# Fitting a nanobody to a Deinococcus DUF4926 protein

This site on the DUF4926 domain-containing protein from Deinococcus poses a mixed chemical problem. Its strands display leucines and valines beside glutamates, and a neighbouring loop carries aspartates. A binder has to cover the nonpolar surface while leaving the carboxylates either solvated or hydrogen-bonded.

Target sequence: MTEWTSYAAGMELLDTVRLNQDLPNKGLRAGAVGVIVEVYTSPDYAYEVEFVNDDGSTNVMLPLRQEQLDPM

Starting nanobody (VHH): QVQLVESGGGLVQAGGSLRLSCAASGLTFNIILVGWFRQAPGKEREFVAAIAGSGHLIYADSVKGRFTISRDNSKNTQYLQMNSLKPEDTAVYYCAAFLLSPDNPLEIDIYWGQGTQVTVSS

Predicted complex (target, then binder):
Amino acid sequence: MTEWTSYAAGMELLDTVRLNQDLPNKGLRAGAVGVIVEVYTSPDYAYEVEFVNDDGSTNVMLPLRQEQLDPM
Amino acid sequence: QVQLVESGGGLVQAGGSLRLSCAASGLTFNIILVGWFRQAPGKEREFVAAIAGSGHLIYADSVKGRFTISRDNSKNTQYLQMNSLKPEDTAVYYCAAFLLSPDNPLEIDIYWGQGTQVTVSS
Repeated sequence: MTEWTSYAAGMELLDTVRLNQDLPNKGLRAGAVGVIVEVYTSPDYAYEVEFVNDDGSTNVMLPLRQEQLDPM
Repeated sequence: QVQLVESGGGLVQAGGSLRLSCAASGLTFNIILVGWFRQAPGKEREFVAAIAGSGHLIYADSVKGRFTISRDNSKNTQYLQMNSLKPEDTAVYYCAAFLLSPDNPLEIDIYWGQGTQVTVSS
């Protein structure tokens, strides 16, 4: 694991992140832990994040903005 | 309990192909992703490719178009098909699994295999 991405405001591929708001239409609550699986840089930074459902159902993957995520 | 065992490494000439396998045991349904990393002498371990639990495929830019990752869920085995190999691909390749921790759901557990050597001669 490298620390080089922790020096910038942005997040990078394979970073562990936590959702900081409820997304009830996606079945996710604030505090859900996920991993960045894609980084988009244009037109703005956005992150595809993979979350595991705690009930064993199919993982949820959705695009989120940096302000919706807390780094871990 | 989680164990990852790589196989399929070896010596190959530039332009050649190899297929790596990673057999997993002890995995649970808390899989975030499974994938491959590599480490060349004197360098840090770097990401190569992964399959997320959702099925999303992820590739490092340096391998896009040359490497293909796949998974056979019935065998708990993932594969890395490496085509058009270059000397720069020489490294120890590690299988990895990222799981949501069953003991602390605020943590991601990362499990590593022992690695398999890939050497690409010019």

All structures and binding effects here come from computation, not from measurement. Numbering is sequential along each chain and follows no antibody scheme.

At the start, the binder's Ile32, Leu100, Leu106 and Ile108 cover a patch formed by the target's Val33, Val35 and Val52. Binder Phe37, Phe47 and Ile58 meet target Leu13, Leu14 and Val37, while CDR2 hydrogen-bonds to target Glu38 and Glu50. Each step makes substitutions in the template, the best design so far, and is compared with it. Substitutions carry forward only when a variant becomes the new template.

## 1. G53P+F98T+L106T

Variant G53P+F98T+L106T is predicted to be affinity-lowering. The binder's Gly53 makes a backbone hydrogen bond to target Glu50, whereas proline, which has no amide hydrogen, lies against target Val35, Glu50 and Val52. Binder Thr106 gives up target Val33 for a backbone bond to Arg18, and position 98 stays marginal. The binder also shifts, losing the bond from its Ile31 to target Asn59, and the new contacts apparently do not compensate.

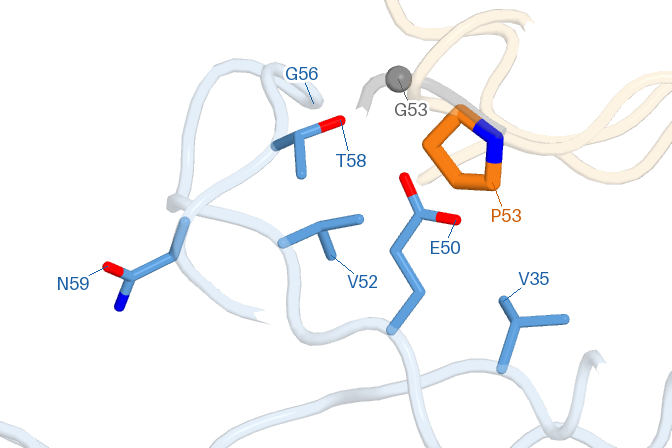
G53P near target Val35, Glu50 and Val52, with the old side chain in gray, the new one in orange and target residues in blue. Dashes in these pictures mark polar contacts in a single prediction; some don't hold up in repeat predictions, and the text doesn't count them.

## 2. N30Q+I32L+A52P

Introducing N30Q+I32L+A52P into the binder decreases its predicted affinity for the target. Binder Gln30 keeps the contact with target Val52. Leu32 still meets target Val35 and Val52 but exchanges Glu50 for Phe51, and binder Pro52 adds target Val37 to its Glu50 contact. Little is visibly lost, so the contacts do not explain the decline.

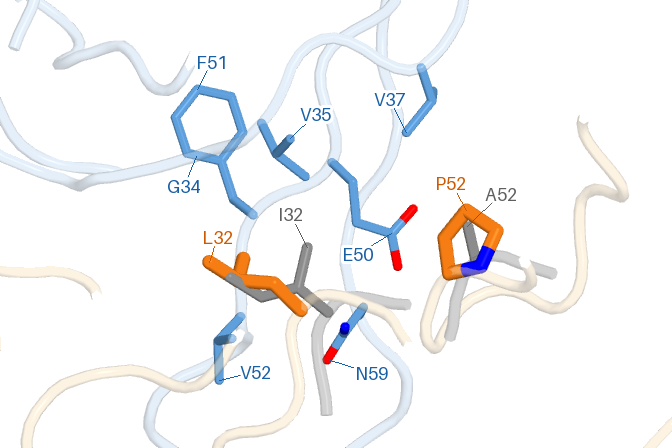
I32L and A52P beside target Val35, Val37, Glu50, Phe51 and Val52.

## 3. F29Q+I32W+S54R

Should F29Q+I32W+S54R be adopted, the target is expected to be held far more weakly. No reliable binding arrangement emerges. In the template, binder Phe29 rests on target Gly56, Ile32 sits among Val35, Glu50 and Val52, and Ser54 bonds to Glu50 through both backbone and hydroxyl. Arginine complements that glutamate in charge, but may be unable to reproduce serine's short-range geometry.

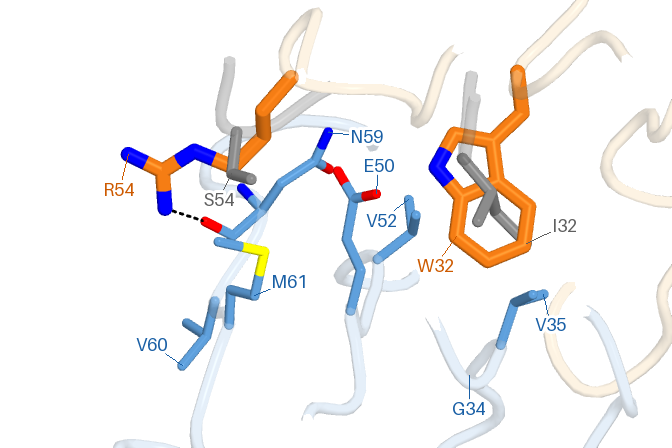
I32W and S54R with target Val35, Glu50, Val52 and Asn59.

## 4. I32W+F98M+L100W

Variant I32W+F98M+L100W is computed to be strongly affinity-lowering, and its placement on the target is uncertain. The binder's Ile32 and Leu100 both touch target Val52 in the template, while Phe98 only grazes Leu14 and Val35. Two indole rings could crowd a patch previously covered by smaller aliphatic groups.

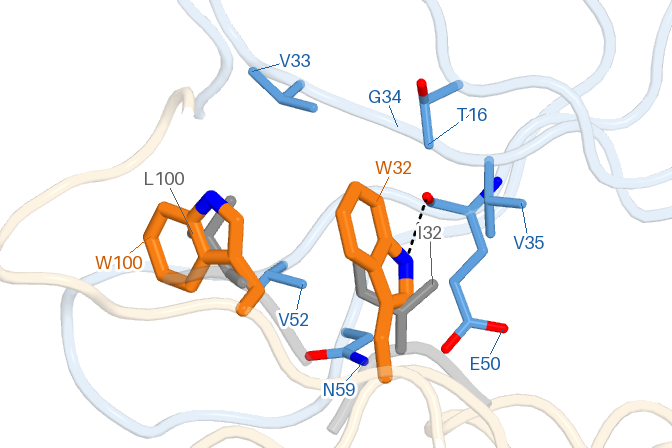
I32W and L100W around target Val33, Val35 and Val52.

## 5. G53I+S54D+L100F

Introducing G53I+S54D+L100F into the binder sharply decreases its modelled affinity. The model cannot settle on a complex. Binder Gly53 and Ser54 normally bond to target Glu50, so aspartate at 54 would put a negative charge where a hydroxyl meets a carboxylate. Repulsion is plausible, although the added bulk at 53, or at Leu100 over target Val33 and Val52, may contribute.

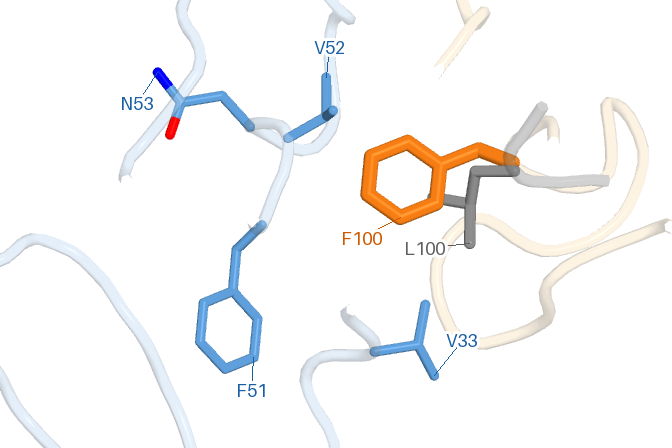
L100F next to target Val33, Phe51 and Val52.

## 6. S54Y+I108L

With S54Y+I108L, the target is predicted to be held far more weakly, in no well-defined orientation. Tyrosine carries its hydroxyl much farther from the backbone than binder Ser54 does, probably beyond a useful position for target Glu50. Leucine moves the branch point of binder Ile108, which fits against target Thr16, Val33 and Val35. Either change could be responsible.

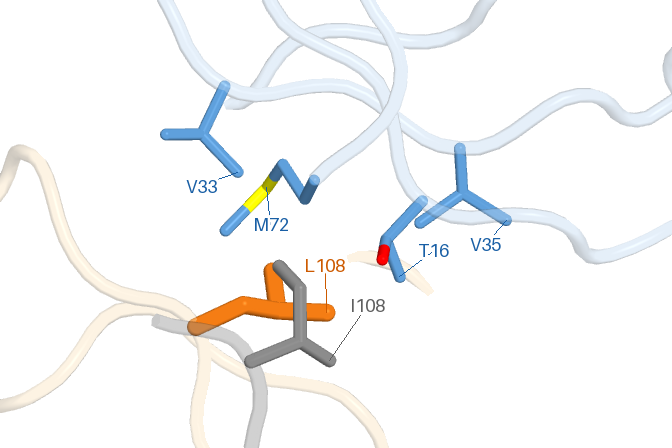
I108L facing target Thr16, Val33, Val35 and Met72.

## 7. A52V+I58L+I108Q

Variant A52V+I58L+I108Q is predicted to be strongly affinity-lowering. There is no trustworthy complex to inspect. In the template, binder Ala52 abuts target Glu50 and Ile58 spans Leu13 and Val37. Valine needs more room than alanine, and glutamine at binder position 108 would bring a polar amide onto the target's Val33 and Val35, where it would have few partners.

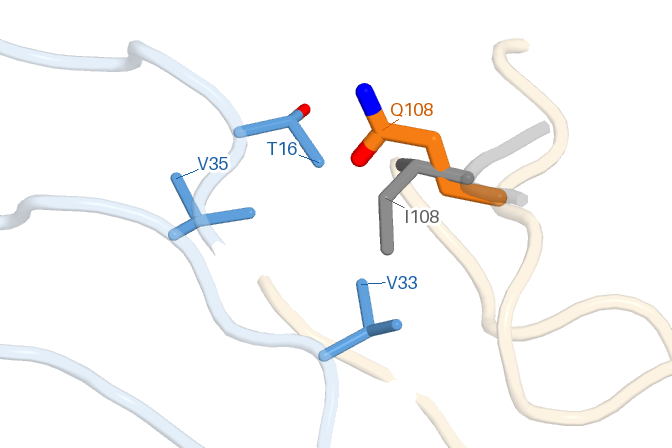
I108Q, with the variant laid onto the template's pose, near target Thr16, Val33 and Val35.

## 8. G53E+I58L+L106F

Introducing G53E+I58L+L106F into the binder leaves its predicted affinity about unchanged, and the template is retained. Binder Leu58 preserves the contacts with target Leu13 and Val37, and Phe106 preserves the one with Val33. Binder Glu53 loses the backbone bond to target Glu50 and leans against Asn59. That bond therefore seems dispensable in this combination, and I58L alone is unlikely to explain step 7.

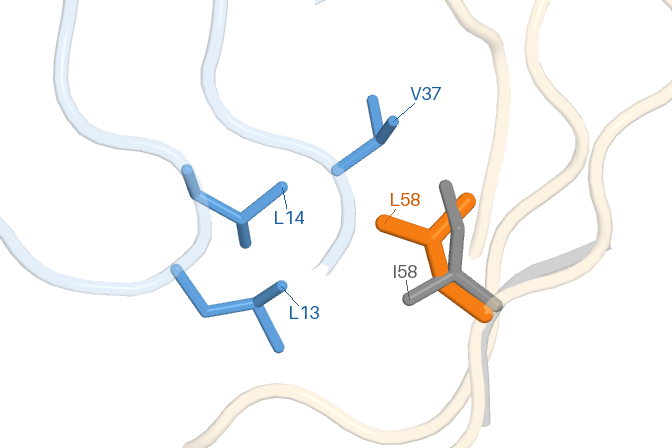
I58L against target Leu13, Leu14 and Val37.

## 9. I32L+L33W+A52M

Should I32L+L33W+A52M be adopted, the expected hold on the target is far weaker. No convincing docked structure results. Binder Leu33 only brushes target Leu14, Val35 and Val37, but light contact need not mean there is space for tryptophan. Methionine also enlarges binder Ala52 beside target Glu50, while leucine reshapes the contact at 32, so crowding is a reasonable guess.

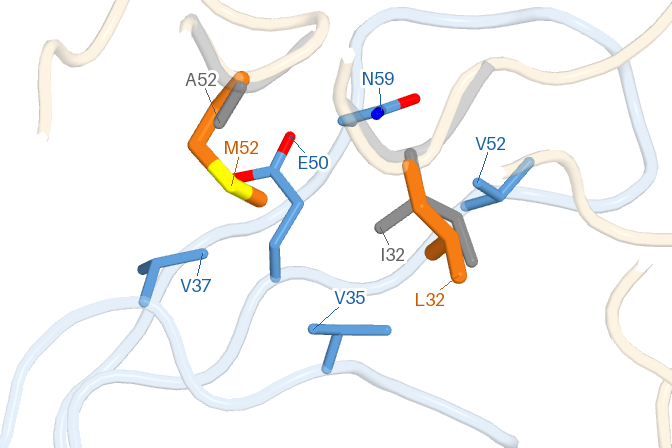
I32L and A52M, with the variant laid onto the template's pose, near target Val35, Val37, Glu50 and Val52.

## 10. I32W+A52G+L106R

Variant I32W+A52G+L106R is computed to be affinity-lowering. Binder Trp32 keeps isoleucine's partners, adds target Gly34 and hydrogen-bonds to Thr58, while Gly52 nearly lets go of target Glu50. Binder Arg106 leaves target Val33 for Arg18, Ala30 and Gly31.

Tryptophan can thus be accommodated here, but in a shifted complex. The bonds from binder Ile31 to target Asn59 and from binder His56 to target Glu38 disappear, as does the contact of binder Leu100 with Val33. These losses may outweigh the gains.

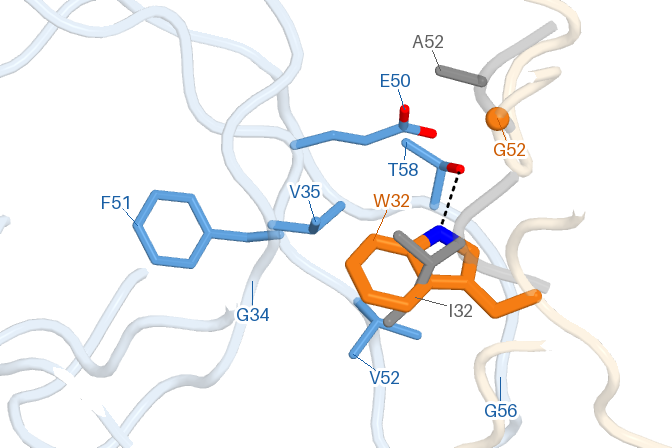
I32W and A52G among target Gly34, Val35, Glu50, Val52 and Thr58.

## 11. I32T+L100M

Introducing I32T+L100M into the binder decreases its modelled affinity. Thr32 touches the same target residues as isoleucine (Val35, Glu50 and Val52), but with a smaller, more polar side chain. Binder Met100 keeps target Val52 and trades Val33 for Asp54. Both substitutions plausibly thin the nonpolar cover over the valines.

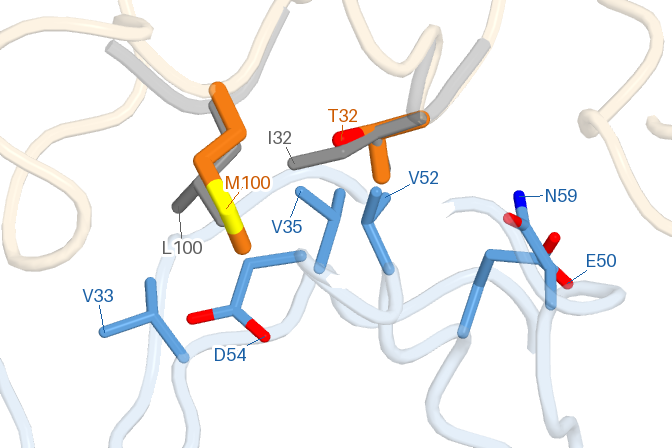
I32T and L100M with target Val33, Val35, Glu50, Val52 and Asp54.

## 12. I32L+I58Y

With I32L+I58Y, the target is expected to be held far more weakly, and the binding mode is unresolved. Binder Ile58 lies across target Leu13 and Val37, where leucine is tolerated in step 8 but a phenol ring may be too large. I32L, over target Val35 and Val52, has appeared only in variants with lower predicted affinity, so it may share the blame.

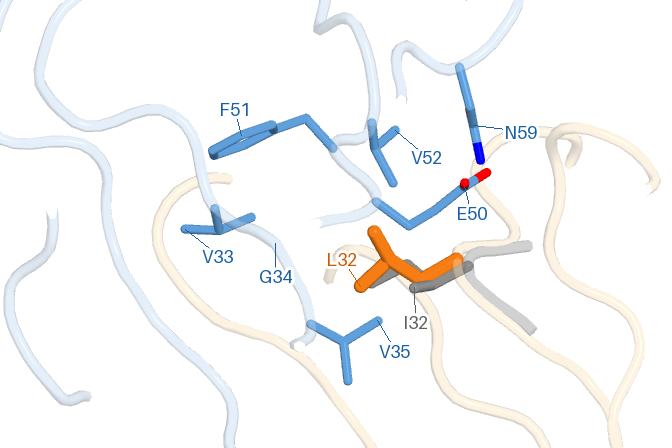
I32L beside target Val35, Glu50, Phe51 and Val52.

## 13. L33F+H56N

Variant L33F+H56N is predicted to be strongly affinity-lowering. The two chains find no dependable fit. In the template, binder His56 does two jobs, resting on target Val37 and Met61 while hydrogen-bonding to Glu38. Asparagine can donate a hydrogen bond but lacks the ring's surface and reach. Phenylalanine also adds bulk at binder position 33, near target Leu14 and Val35.

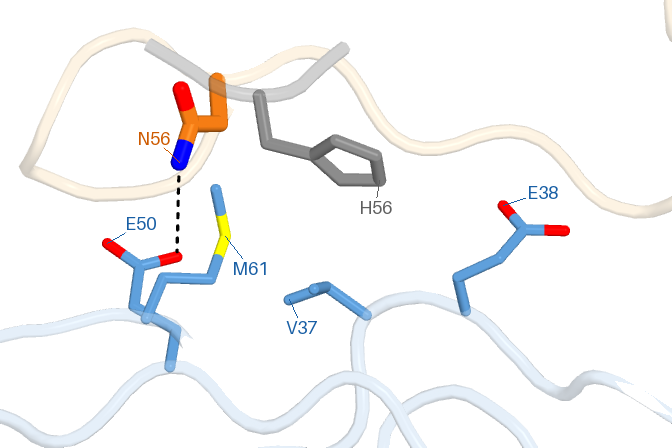
H56N near target Val37, Glu38 and Met61.

## 14. S54L+L106F+I108R

Introducing S54L+L106F+I108R into the binder greatly decreases its computed affinity, leaving no credible bound structure. Leucine removes the binder hydroxyl that serves target Glu50, and arginine puts a charge where binder Ile108 covers target Thr16, Val33 and Val35. Because L106F keeps its Val33 contact in step 8 without an overall penalty, these two are the likelier causes.

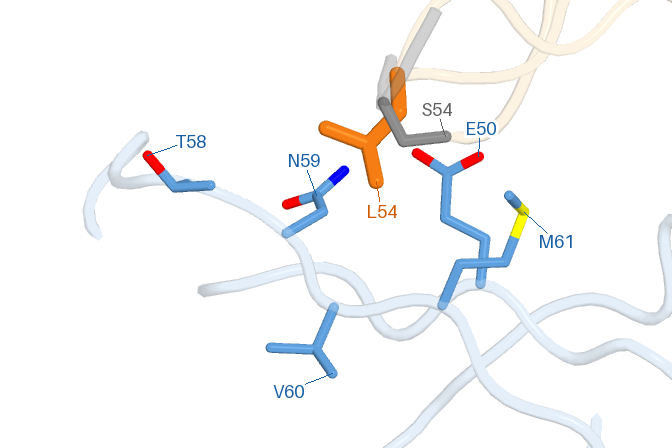
S54L with target Glu50, Asn59, Val60 and Met61.

## 15. N30T+I31L+S54K

Should N30T+I31L+S54K be adopted, the target is predicted to be held more weakly. Binder Thr30 still touches target Val52, and Leu31 keeps the backbone bond to Asn59. Binder Lys54 retains the backbone bond to target Glu50 and lies along Glu50, Asn59 and Met61, but serine's side-chain bond is gone. Binder Leu100 also loses target Val33. Opposite charge seems a poor replacement for a well-placed hydroxyl.

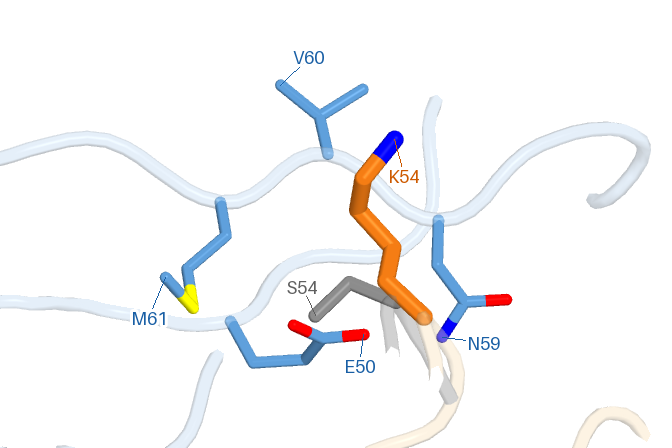
S54K alongside target Glu50, Asn59 and Met61.

## 16. I32P+L33R+G53D

Variant I32P+L33R+G53D is modelled as strongly affinity-lowering, with no clear position on the target. Proline replaces the binder isoleucine that covers target Val35 and Val52 and constrains the CDR1 backbone. Binder Arg33 would bring charge toward target Leu14, Val35 and Val37. Asp53 would sit near target Glu50, though step 8 shows that an acid there can be tolerated.

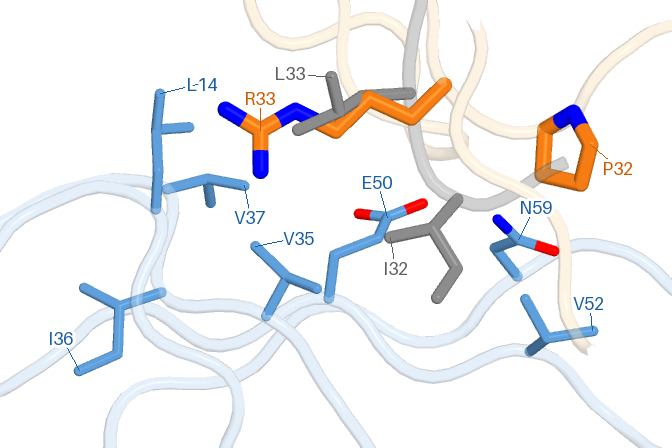
I32P and L33R, with the variant laid onto the template's pose, near target Leu14, Val35, Val37 and Val52.

## 17. F29N+P105R

Introducing F29N+P105R into the binder increases its predicted affinity, and this variant becomes the template. Binder Pro105 only skims target Val33, whereas Arg105 hydrogen-bonds to the backbone of target Val52. Its positive charge should also suit the adjoining loop with target Asp54 and Asp55. Binder Asn29 touches target Gly56 more lightly than phenylalanine does. The contacts point to arginine, but the two substitutions are not tested separately.

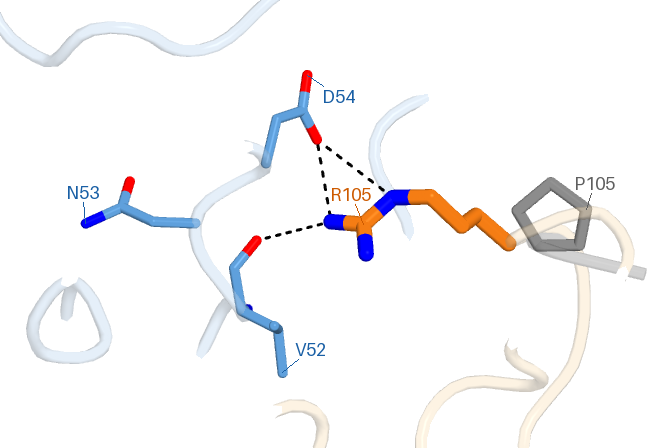
P105R beside target Val52, Asn53 and Asp54.

## 18. I31V+N104T+D109N

With I31V+N104T+D109N, the target is expected to be held more tightly, and all three substitutions join the template. Binder Val31 keeps the backbone bond to target Asn59, and positions 104 and 109 have no stable target contact before or after. The gains appear elsewhere: binder Asn29 settles against target Gly56, and Asn30 forms a backbone-to-backbone bond with it. A subtle adjustment of CDR1 could be responsible, as could removing a negative charge from a binder facing an acidic site.

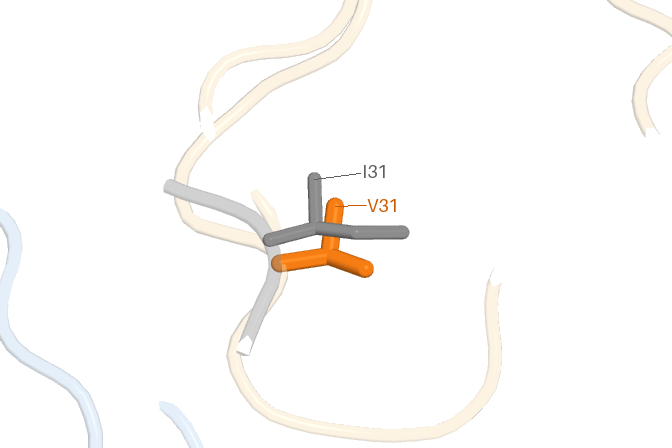
I31V, with no target residue close enough to be drawn.

## 19. H56G+I58L

Variant H56G+I58L is predicted to be strongly affinity-lowering, so the template stands. Binder Gly56 loses histidine's bond to target Glu38 and its contact with Val37, and scarcely reaches Met61. Binder Leu58 keeps target Val37 but exchanges Leu13 for Met61. Farther away, the bonds from binder Asn30 to target Gly56 and from Arg105 to target Asn53 are lost. Since I58L is tolerated in step 8, removing histidine is the likelier cause.

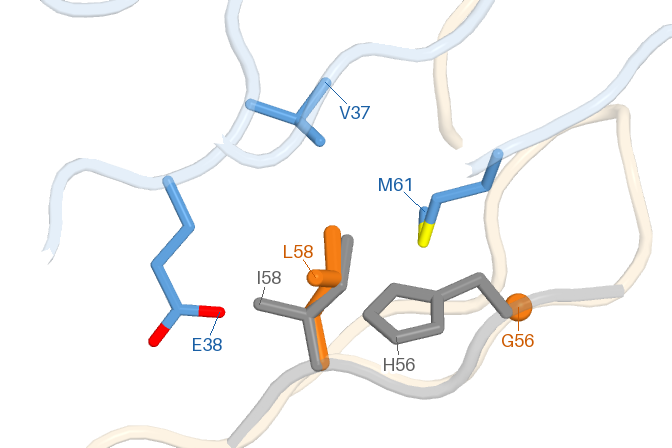
H56G and I58L, with the old binder laid onto the new pose, near target Val37, Glu38 and Met61.

## What the target favors

The best design is the template from step 18, carrying F29N+I31V+N104T+P105R+D109N. Its predicted binding is far stronger than that of the starting nanobody, and its interface is modelled with confidence.

Final sequence: QVQLVESGGGLVQAGGSLRLSCAASGLTNNVILVGWFRQAPGKEREFVAAIAGSGHLIYADSVKGRFTISRDNSKNTQYLQMNSLKPEDTAVYYCAAFLLSPDTRLEINIYWGQGTQVTVSS

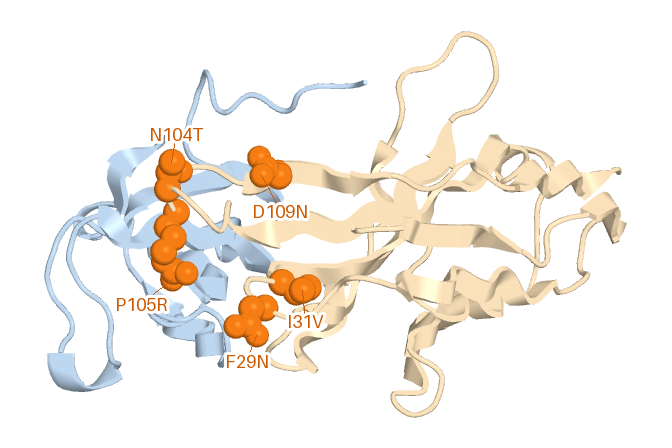
The whole final complex, with the target in pale blue, the binder in pale orange and side chains that differ from the start as orange spheres.

The predictions favor medium-sized aliphatic side chains over the target's Val33, Val35 and Val52, supplied by binder Ile32, Leu100 and Ile108. Binder Phe37 and Phe47, never varied here, cover target Leu14, with Phe47 and Ile58 also meeting Leu13. Leucine at binder position 58 and phenylalanine at 106 appear tolerable.

The target's glutamates seem to need closely positioned hydrogen-bond partners. The favored arrangement has binder Ser54 on Glu50, a small Ala52 beside it, and His56 bonding to Glu38 while covering Val37 and Met61.

The predicted gains lie along the target's acidic loop. In the final design, binder Arg105 bonds to the backbone of target Val52, Asn53 and Asp54, binder Asn29 to that of Asp55, and binder Asn30 to that of Gly56. The backbone of binder Val31 holds target Asn59.

The predictions discourage bulky or charged residues at binder positions 33 and 108, aromatics at 100, and replacing Ile32, Ser54 or His56. Because every step combines substitutions, these preferences rest on recurring patterns and not on isolated effects.